Biochemist: The target is single-stranded DNA-binding protein: MSNLRNRVQLIGHVGQDPEVKTLEGGRKVANITVATNDRYTNDKGEKVEQTEWHRLTAWGKTAELIEKYVTKGKEVAVEGKLTHRSYDDKNGEKRYITEVLISDLQLLGAK

The starting binder is a nanobody, numbered sequentially along its chain: QVQLQESGGGLVQAGESLRLSCAASGGTSDVIEMGWFRQAPGKEREFVASIIPINGDTYAMDFVKGRFTISRDNSKNTLYLQMNSLKPEDTAVYYCAARTDPHYELDSDDFDYWGQGTQVTVSS

Folding the sequences together gives this model.
């Protein structure tokens, strides 16, 4: 499915071992973070590195793949869409979370 | 807000087939998982099958595997349950449900939105 209205592609490294849950019927959901690095040289000739952290969620067979093969530091390429949600914390303050809902995942690196 | 409307229930004889439909409207682009549940008289509601729209993965409980097929028409935002080889024990009210929260920390049955249900009765 090609949907230019909400389409995200990220390539980066997984920040921590995945959190995976198994639901009734054998359904799985996985949460990971991915760091993407942007490096450039500024006007003063200094090398600058910017790191962005992304929260990603996968369901189904993609979550199974993450459970089996993804660990901290693994380089991955993902395609998905942005999701935004809110919840009230224990102090009654509304919190906002942006996550990428993964549609495709590729494992990168050696071999 | 997601709104769900089931249709296609009815009375059939054992061994026959029936297709349930669930029309979804409202914020359907936010739907993470859609599924079917059923509740027989005097029994607890039970999970039957689900589909994950973003990748098309489907799941079904062992008691219906091979007989029931869940599917979704992306263009019409409609969820289907094709029920073949029906048995009297499949008699129940069937509910369509949707989940919209991608970060799931609660009980496995936390679907956010529910339809009103459609009765399926299977006679011997």
């Amino acid at each position: 499915m090609s949907n230019l209205r909400n389409r995200v592609q990220l390539i980066g490294h997984v920040g921590q071992d995945p959190e995976v849950k198994t639901l009734e019927g054998g359904r799985k959901v996985a949460n990971i973070t991915v760091a993407t690095n942007d490096r450039y040289t500024n006007d003063k000739g200094e090398k600058v590195e910017q790191t962005e952290w992304h929260r990603l969620t996968a369901w189904g067979k993609t979550a199974e793949l993450i459970e089996k093969y993804v660990t901290k530091g693994k380089e991955v390429a993902v395609e998905g869409k942005l999701t935004h949600r809110s919840y009230d914390d224990k102090n009654g303050e509304k919190r906002y979370i942006t996550e990428v809902l993964i549609s495709d995942l590729q494992l990168l690196g050696a071999k | 807000q997601v709104q769900l409307q089931e249709s296609g229930g009815g009375l059939v004889q054992a061994g026959e087939s029936l297709r349930l439909s669930c029309a979804a409207s409202g914020g359907t682009s936010d739907v993470i998982e859609m599924g079917w549940f059923r509740q027989a008289p005097g029994k607890e509601r039970e999970f039957v099958a689900s589909i994950i729209p973003i990748n098309g993965d489907t799941y079904a409980m062992d008691f219906v595997k091979g007989r029931f097929t869940i599917s979704r028409d992306n263009s019409k935002n409609t969820l289907y349950l094709q029920m073949n080889s029906l048995k009297p024990e499949d008699t129940a009210v069937y509910y369509c449900a949707a989940r919209t929260d991608p970060h799931y920390e609660l009980d496995s049955d936390d679907f956010d939105y529910w339809g009103q249900g459609t009765q399926v009765t299977v006679s011997s």

Where does it sit?

Structural biologist: Mostly on the target's strands. Binder I32, I52 and R99 gather around target W59, while binder E33 and D101 form salt bridges with target R27 and R85, respectively. These complexes are computed models, and every binding outcome is a prediction rather than a measurement.

Biochemist: Tell me what Y104→R/F111→Y does to the interaction.

Structural biologist: It loosens the predicted interaction. In the parent, these CDR3 rings only graze the target, Y104 at target K21, L23 and W59, and F111 at target R27. The mutant cannot be placed reliably. Arginine may be unwelcome near target K21, but either replacement could be responsible.

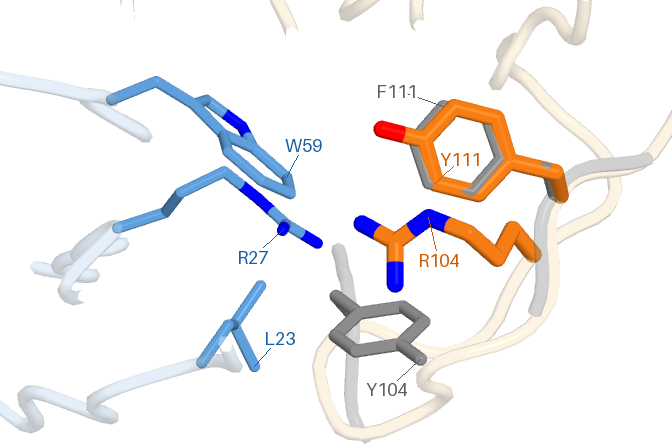
Y104→R/F111→Y on the parent's pose near target L23, R27 and W59, with old side chains gray, new ones orange and target residues blue. Dashes in these pictures mark polar contacts in a single prediction; the text follows the consensus of the predictions, so the two can differ.

Biochemist: Is the D57→S mutant a weaker or stronger partner?

Structural biologist: Stronger, the models suggest, and it becomes the parent. In CDR2, serine keeps aspartate's hydrogen bond to the target K61 backbone but rests against target G60 instead of K61. Binder Y59 gains a hydrogen bond to target E64, while binder P102 leaves target R85. A small, neutral side chain may fit better against this backbone.

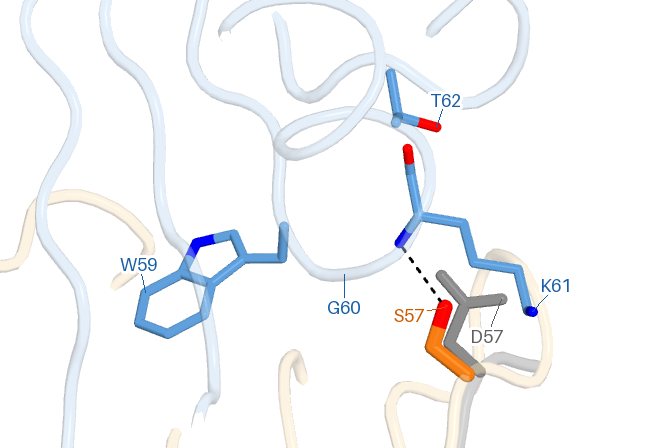
D57→S beside target W59, G60, K61 and T62.

Biochemist: Does S57→D/Y104→L make this a better binder?

Structural biologist: No, it is predicted to be worse. Aspartate gives up the packing on target G60. Leucine keeps tyrosine's contacts with target K21 and V29 but trades L23 for E19. Either change could carry the cost.

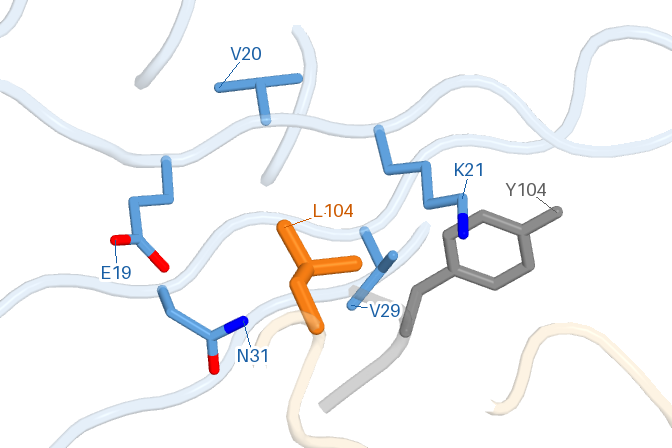
Y104→L near target E19, K21 and V29, with the parent laid onto the new pose.

Biochemist: What does D101→L/P102→N do to the interaction?

Structural biologist: It tightens the modelled interaction, and both replacements carry forward. Position 101 exchanges its salt bridge with target R85 for packing on target T83. Position 102 loses T83 and a backbone hydrogen bond to target W59, and now just brushes R85. The pose shifts: binder H103 leaves target R85 and E99, binder D107 meets target K21, and binder D109 forms a salt bridge with target R27. The benefit may come from this wider rearrangement.

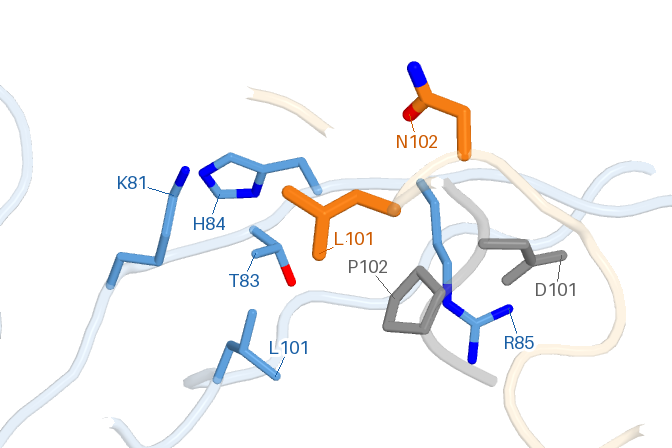
D101→L/P102→N near target K81, T83 and R85, with the parent laid onto the new pose.

Biochemist: Is I54→A/H103→L a weaker or stronger partner?

Structural biologist: Much weaker, by prediction, with no dependable pose. Binder I54 lies against target L101 and S103, whereas binder H103 has no stable contact. Shortening the isoleucine plausibly removes useful packing.

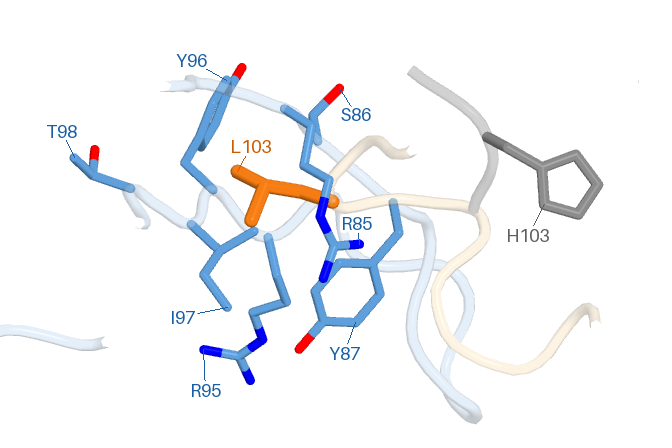
H103→L on the parent's pose, near target R85, Y87 and I97.

Biochemist: Does I32→T/L106→V improve the binder?

Structural biologist: No, predicted binding is far worse, and the placement is uncertain. In the parent, I32 in CDR1 leans on target W59, and L106 on target R85. Threonine adds polarity and valine has less reach, so both contacts may suffer.

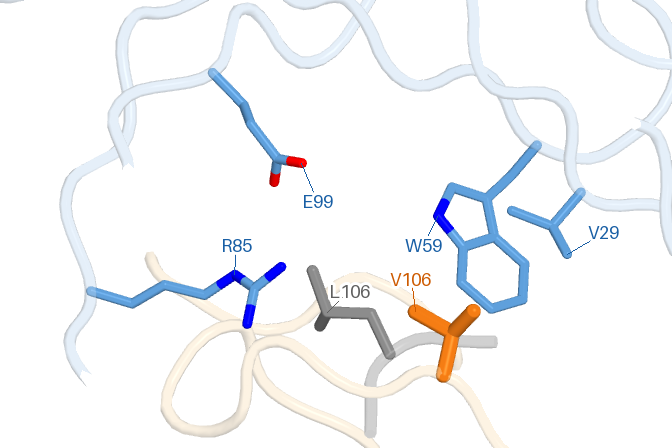
L106→V on the parent's pose, near target V29, W59 and R85.

Biochemist: Tell me how Y59→W/D109→T affects the interaction.

Structural biologist: It loosens in the model. Tryptophan still covers target R27 and G60, but loses G26 and tyrosine's hydrogen bond to E64. Threonine drops aspartate's links to target L23, E24 and R27. Contacts with target G25, R85 and K21 also disappear elsewhere.

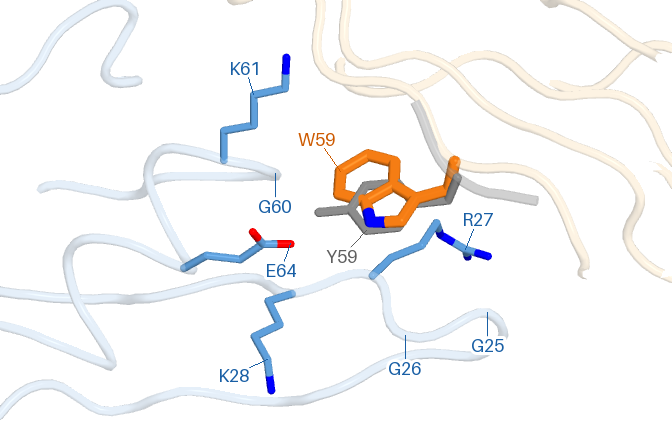
Binder Y59→W beside target G26, R27, G60 and E64.

Biochemist: Is D109→V alone weaker or stronger?

Structural biologist: Weaker, the prediction says. Valine still touches target L23, but loses the hydrogen bond to the target E24 backbone and the salt bridge with target R27. Those polar interactions seem to be what makes aspartate useful here.

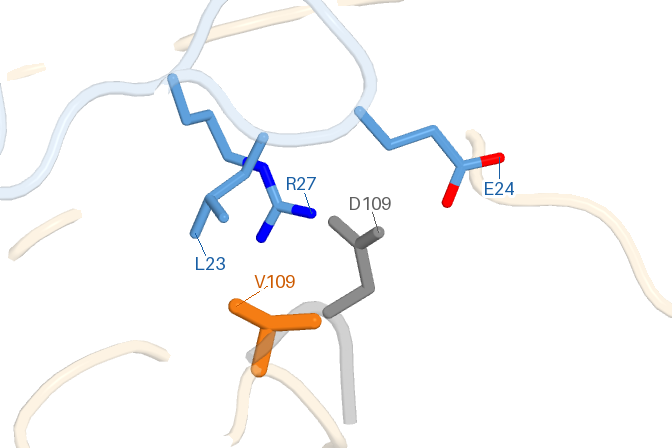
D109→V beside target L23, E24 and R27.

Biochemist: Does Y104→I make a better binder?

Structural biologist: No, predicted binding is about the same, so the parent keeps tyrosine. Its ring only skims target R85, and isoleucine similarly skims R85 and Y87. Binder N55 gains contacts with target K61, without evident benefit.

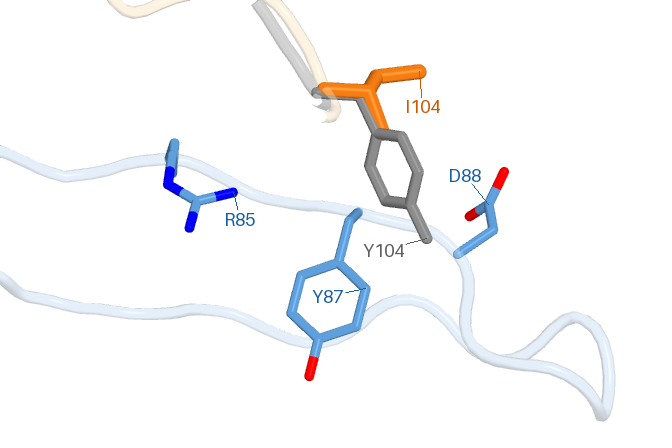
Y104→I near target R85, Y87 and D88.

Biochemist: What does Y104→E/L106→D do to the interaction?

Structural biologist: It greatly loosens the computed interaction, leaving no trustworthy pose. Acids near target R85 might look attractive, but aspartate replaces a leucine that packs against that arginine. Nearby target D88 and E99 may also repel the new charges.

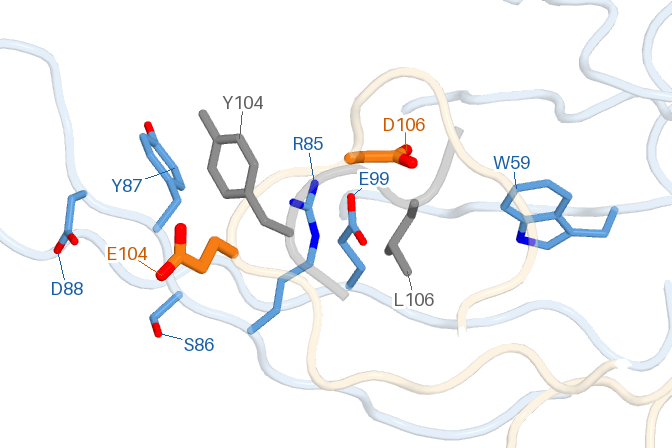
Y104→E/L106→D near target W59, R85, D88 and E99.

Biochemist: Is I52→N/S57→I a weaker or stronger partner?

Structural biologist: Far weaker in the models, which settle on no convincing arrangement. Asparagine puts a polar group where isoleucine meets target W59. At binder position 57, a branched hydrocarbon may crowd target G60 and disrupt the hydrogen bond to target K61.

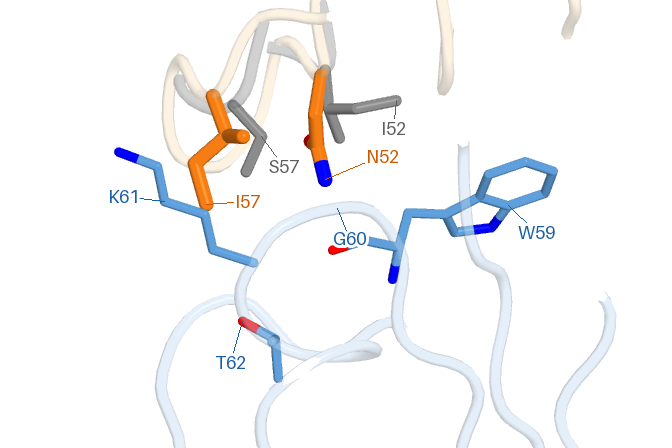
I52→N/S57→I on the parent's pose, near target W59, G60 and K61.

Biochemist: Does D107→G/F111→Y give a better binder?

Structural biologist: No, a worse one is expected. Tyrosine turns a glancing contact with target R27 into a hydrogen bond, but glycine gives up most of the contact with target K21, and binder L106 leaves target R85. The losses apparently outweigh the gain.

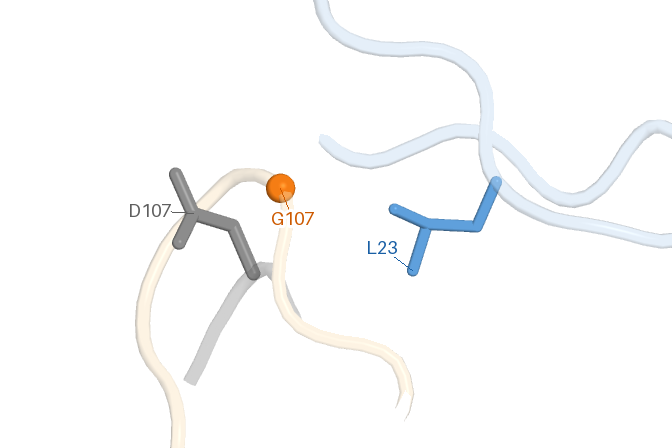
D107→G near target L23, with the parent laid onto the new pose.

Biochemist: Tell me what S57→T/L101→Q does.

Structural biologist: It loosens the predicted interaction. Threonine touches target W59 and G60 but lacks serine's bond to K61. Glutamine leaves target T83 for R85 and the S86 backbone. As the pose shifts, binder N102 gains hydrogen bonds, while binder I32 and E33 lose their packing on target W59 and R27, respectively. The new bonds seem insufficient compensation.

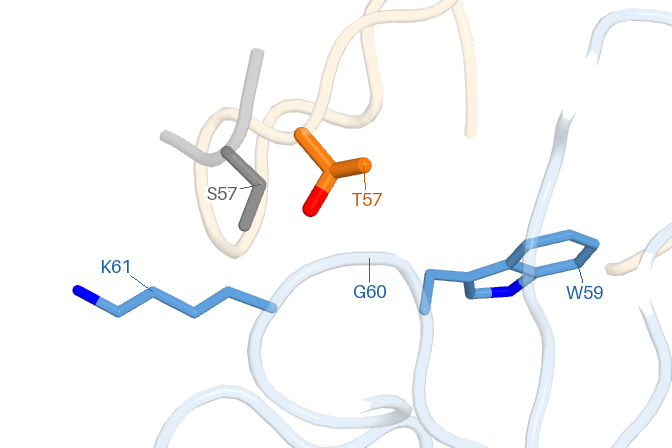
S57→T beside target W59, G60 and K61.

Biochemist: Is S57→D by itself weaker or stronger?

Structural biologist: Weaker, as modelled. The hydrogen bond to the target K61 backbone survives, but packing moves from target G60 to K61. The preference for serine therefore holds with the altered CDR3 too.

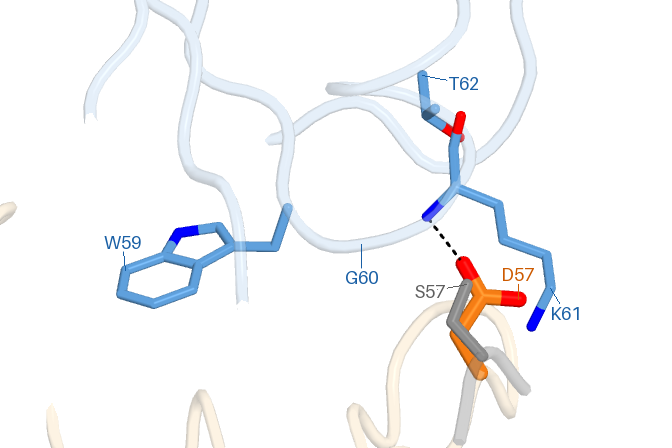
S57→D beside target W59, G60, K61 and T62.

Biochemist: Does Y59→F/L101→F improve binding?

Structural biologist: No, it is predicted to be far worse, with no clear docking position. Binder position 59 loses the hydroxyl suited to bonding with target E64, and a ring at binder position 101 may fit poorly against target T83. Their shares cannot be separated.

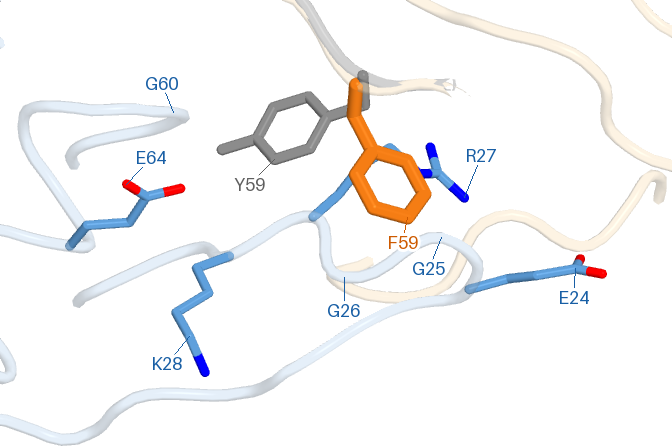
Y59→F on the parent's pose, near target G26, R27, G60 and E64.

Biochemist: What does I52→Y/H103→L do to the interaction?

Structural biologist: It tightens the predicted interaction, and both replacements stay. Tyrosine keeps isoleucine's contact with target W59 and also reaches R27 and G60, although binder F47 loses target G25. Neither residue at binder position 103 makes a lasting contact, so tyrosine is the likelier contributor, though it is not tested alone.

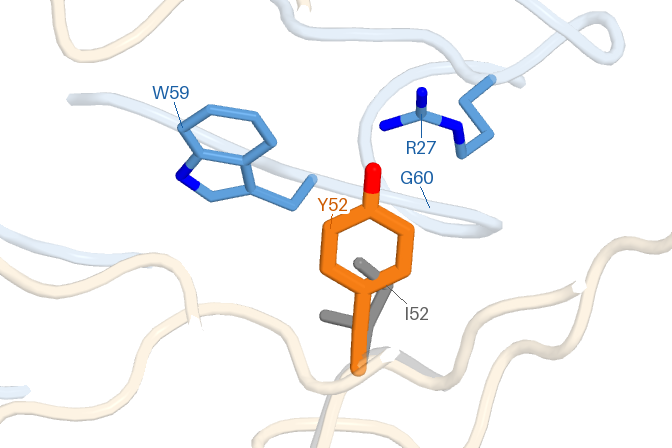
I52→Y beside target R27, W59 and G60.

Biochemist: Which design is best overall?

Structural biologist: The one carrying I52→Y/D57→S/D101→L/P102→N/H103→L. It is predicted to bind far better than the start, with moderate confidence in its interface: QVQLQESGGGLVQAGESLRLSCAASGGTSDVIEMGWFRQAPGKEREFVASIYPINGSTYAMDFVKGRFTISRDNSKNTLYLQMNSLKPEDTAVYYCAARTLNLYELDSDDFDYWGQGTQVTVSS

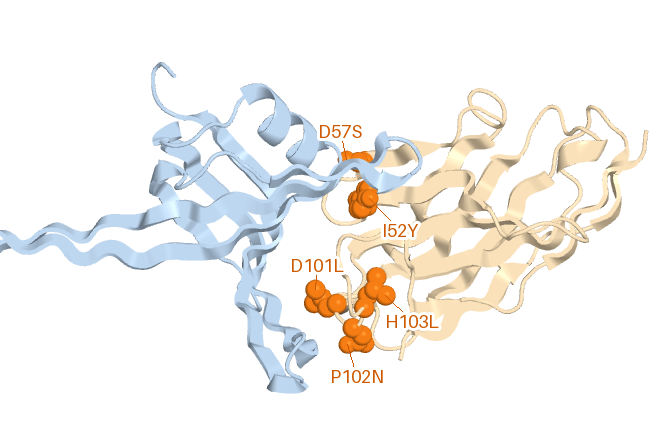
The final complex, with the target pale blue, the binder pale orange and side chains that differ from the start as orange spheres.

Biochemist: What does this target want from a binder?

Structural biologist: The predictions favor hydrophobic or aromatic side chains around target W59, supplied by binder I32, Y52 and L106. Binder I54 adds packing on target L101 and S103, and the binder's own L101 rests on target T83.

They also favor well-placed polar groups on the binder: a small serine at 57 for the target K61 backbone, tyrosine at 59 for target E64, and aspartates at 107 and 109 for target K21 and R27. Single replacements support S57 and D109, while the other preferences are inferred from paired changes.

The models argue against shrinking the hydrophobic contacts or making them polar, enlarging binder position 57, removing the acid at 109, and placing acids at both 104 and 106.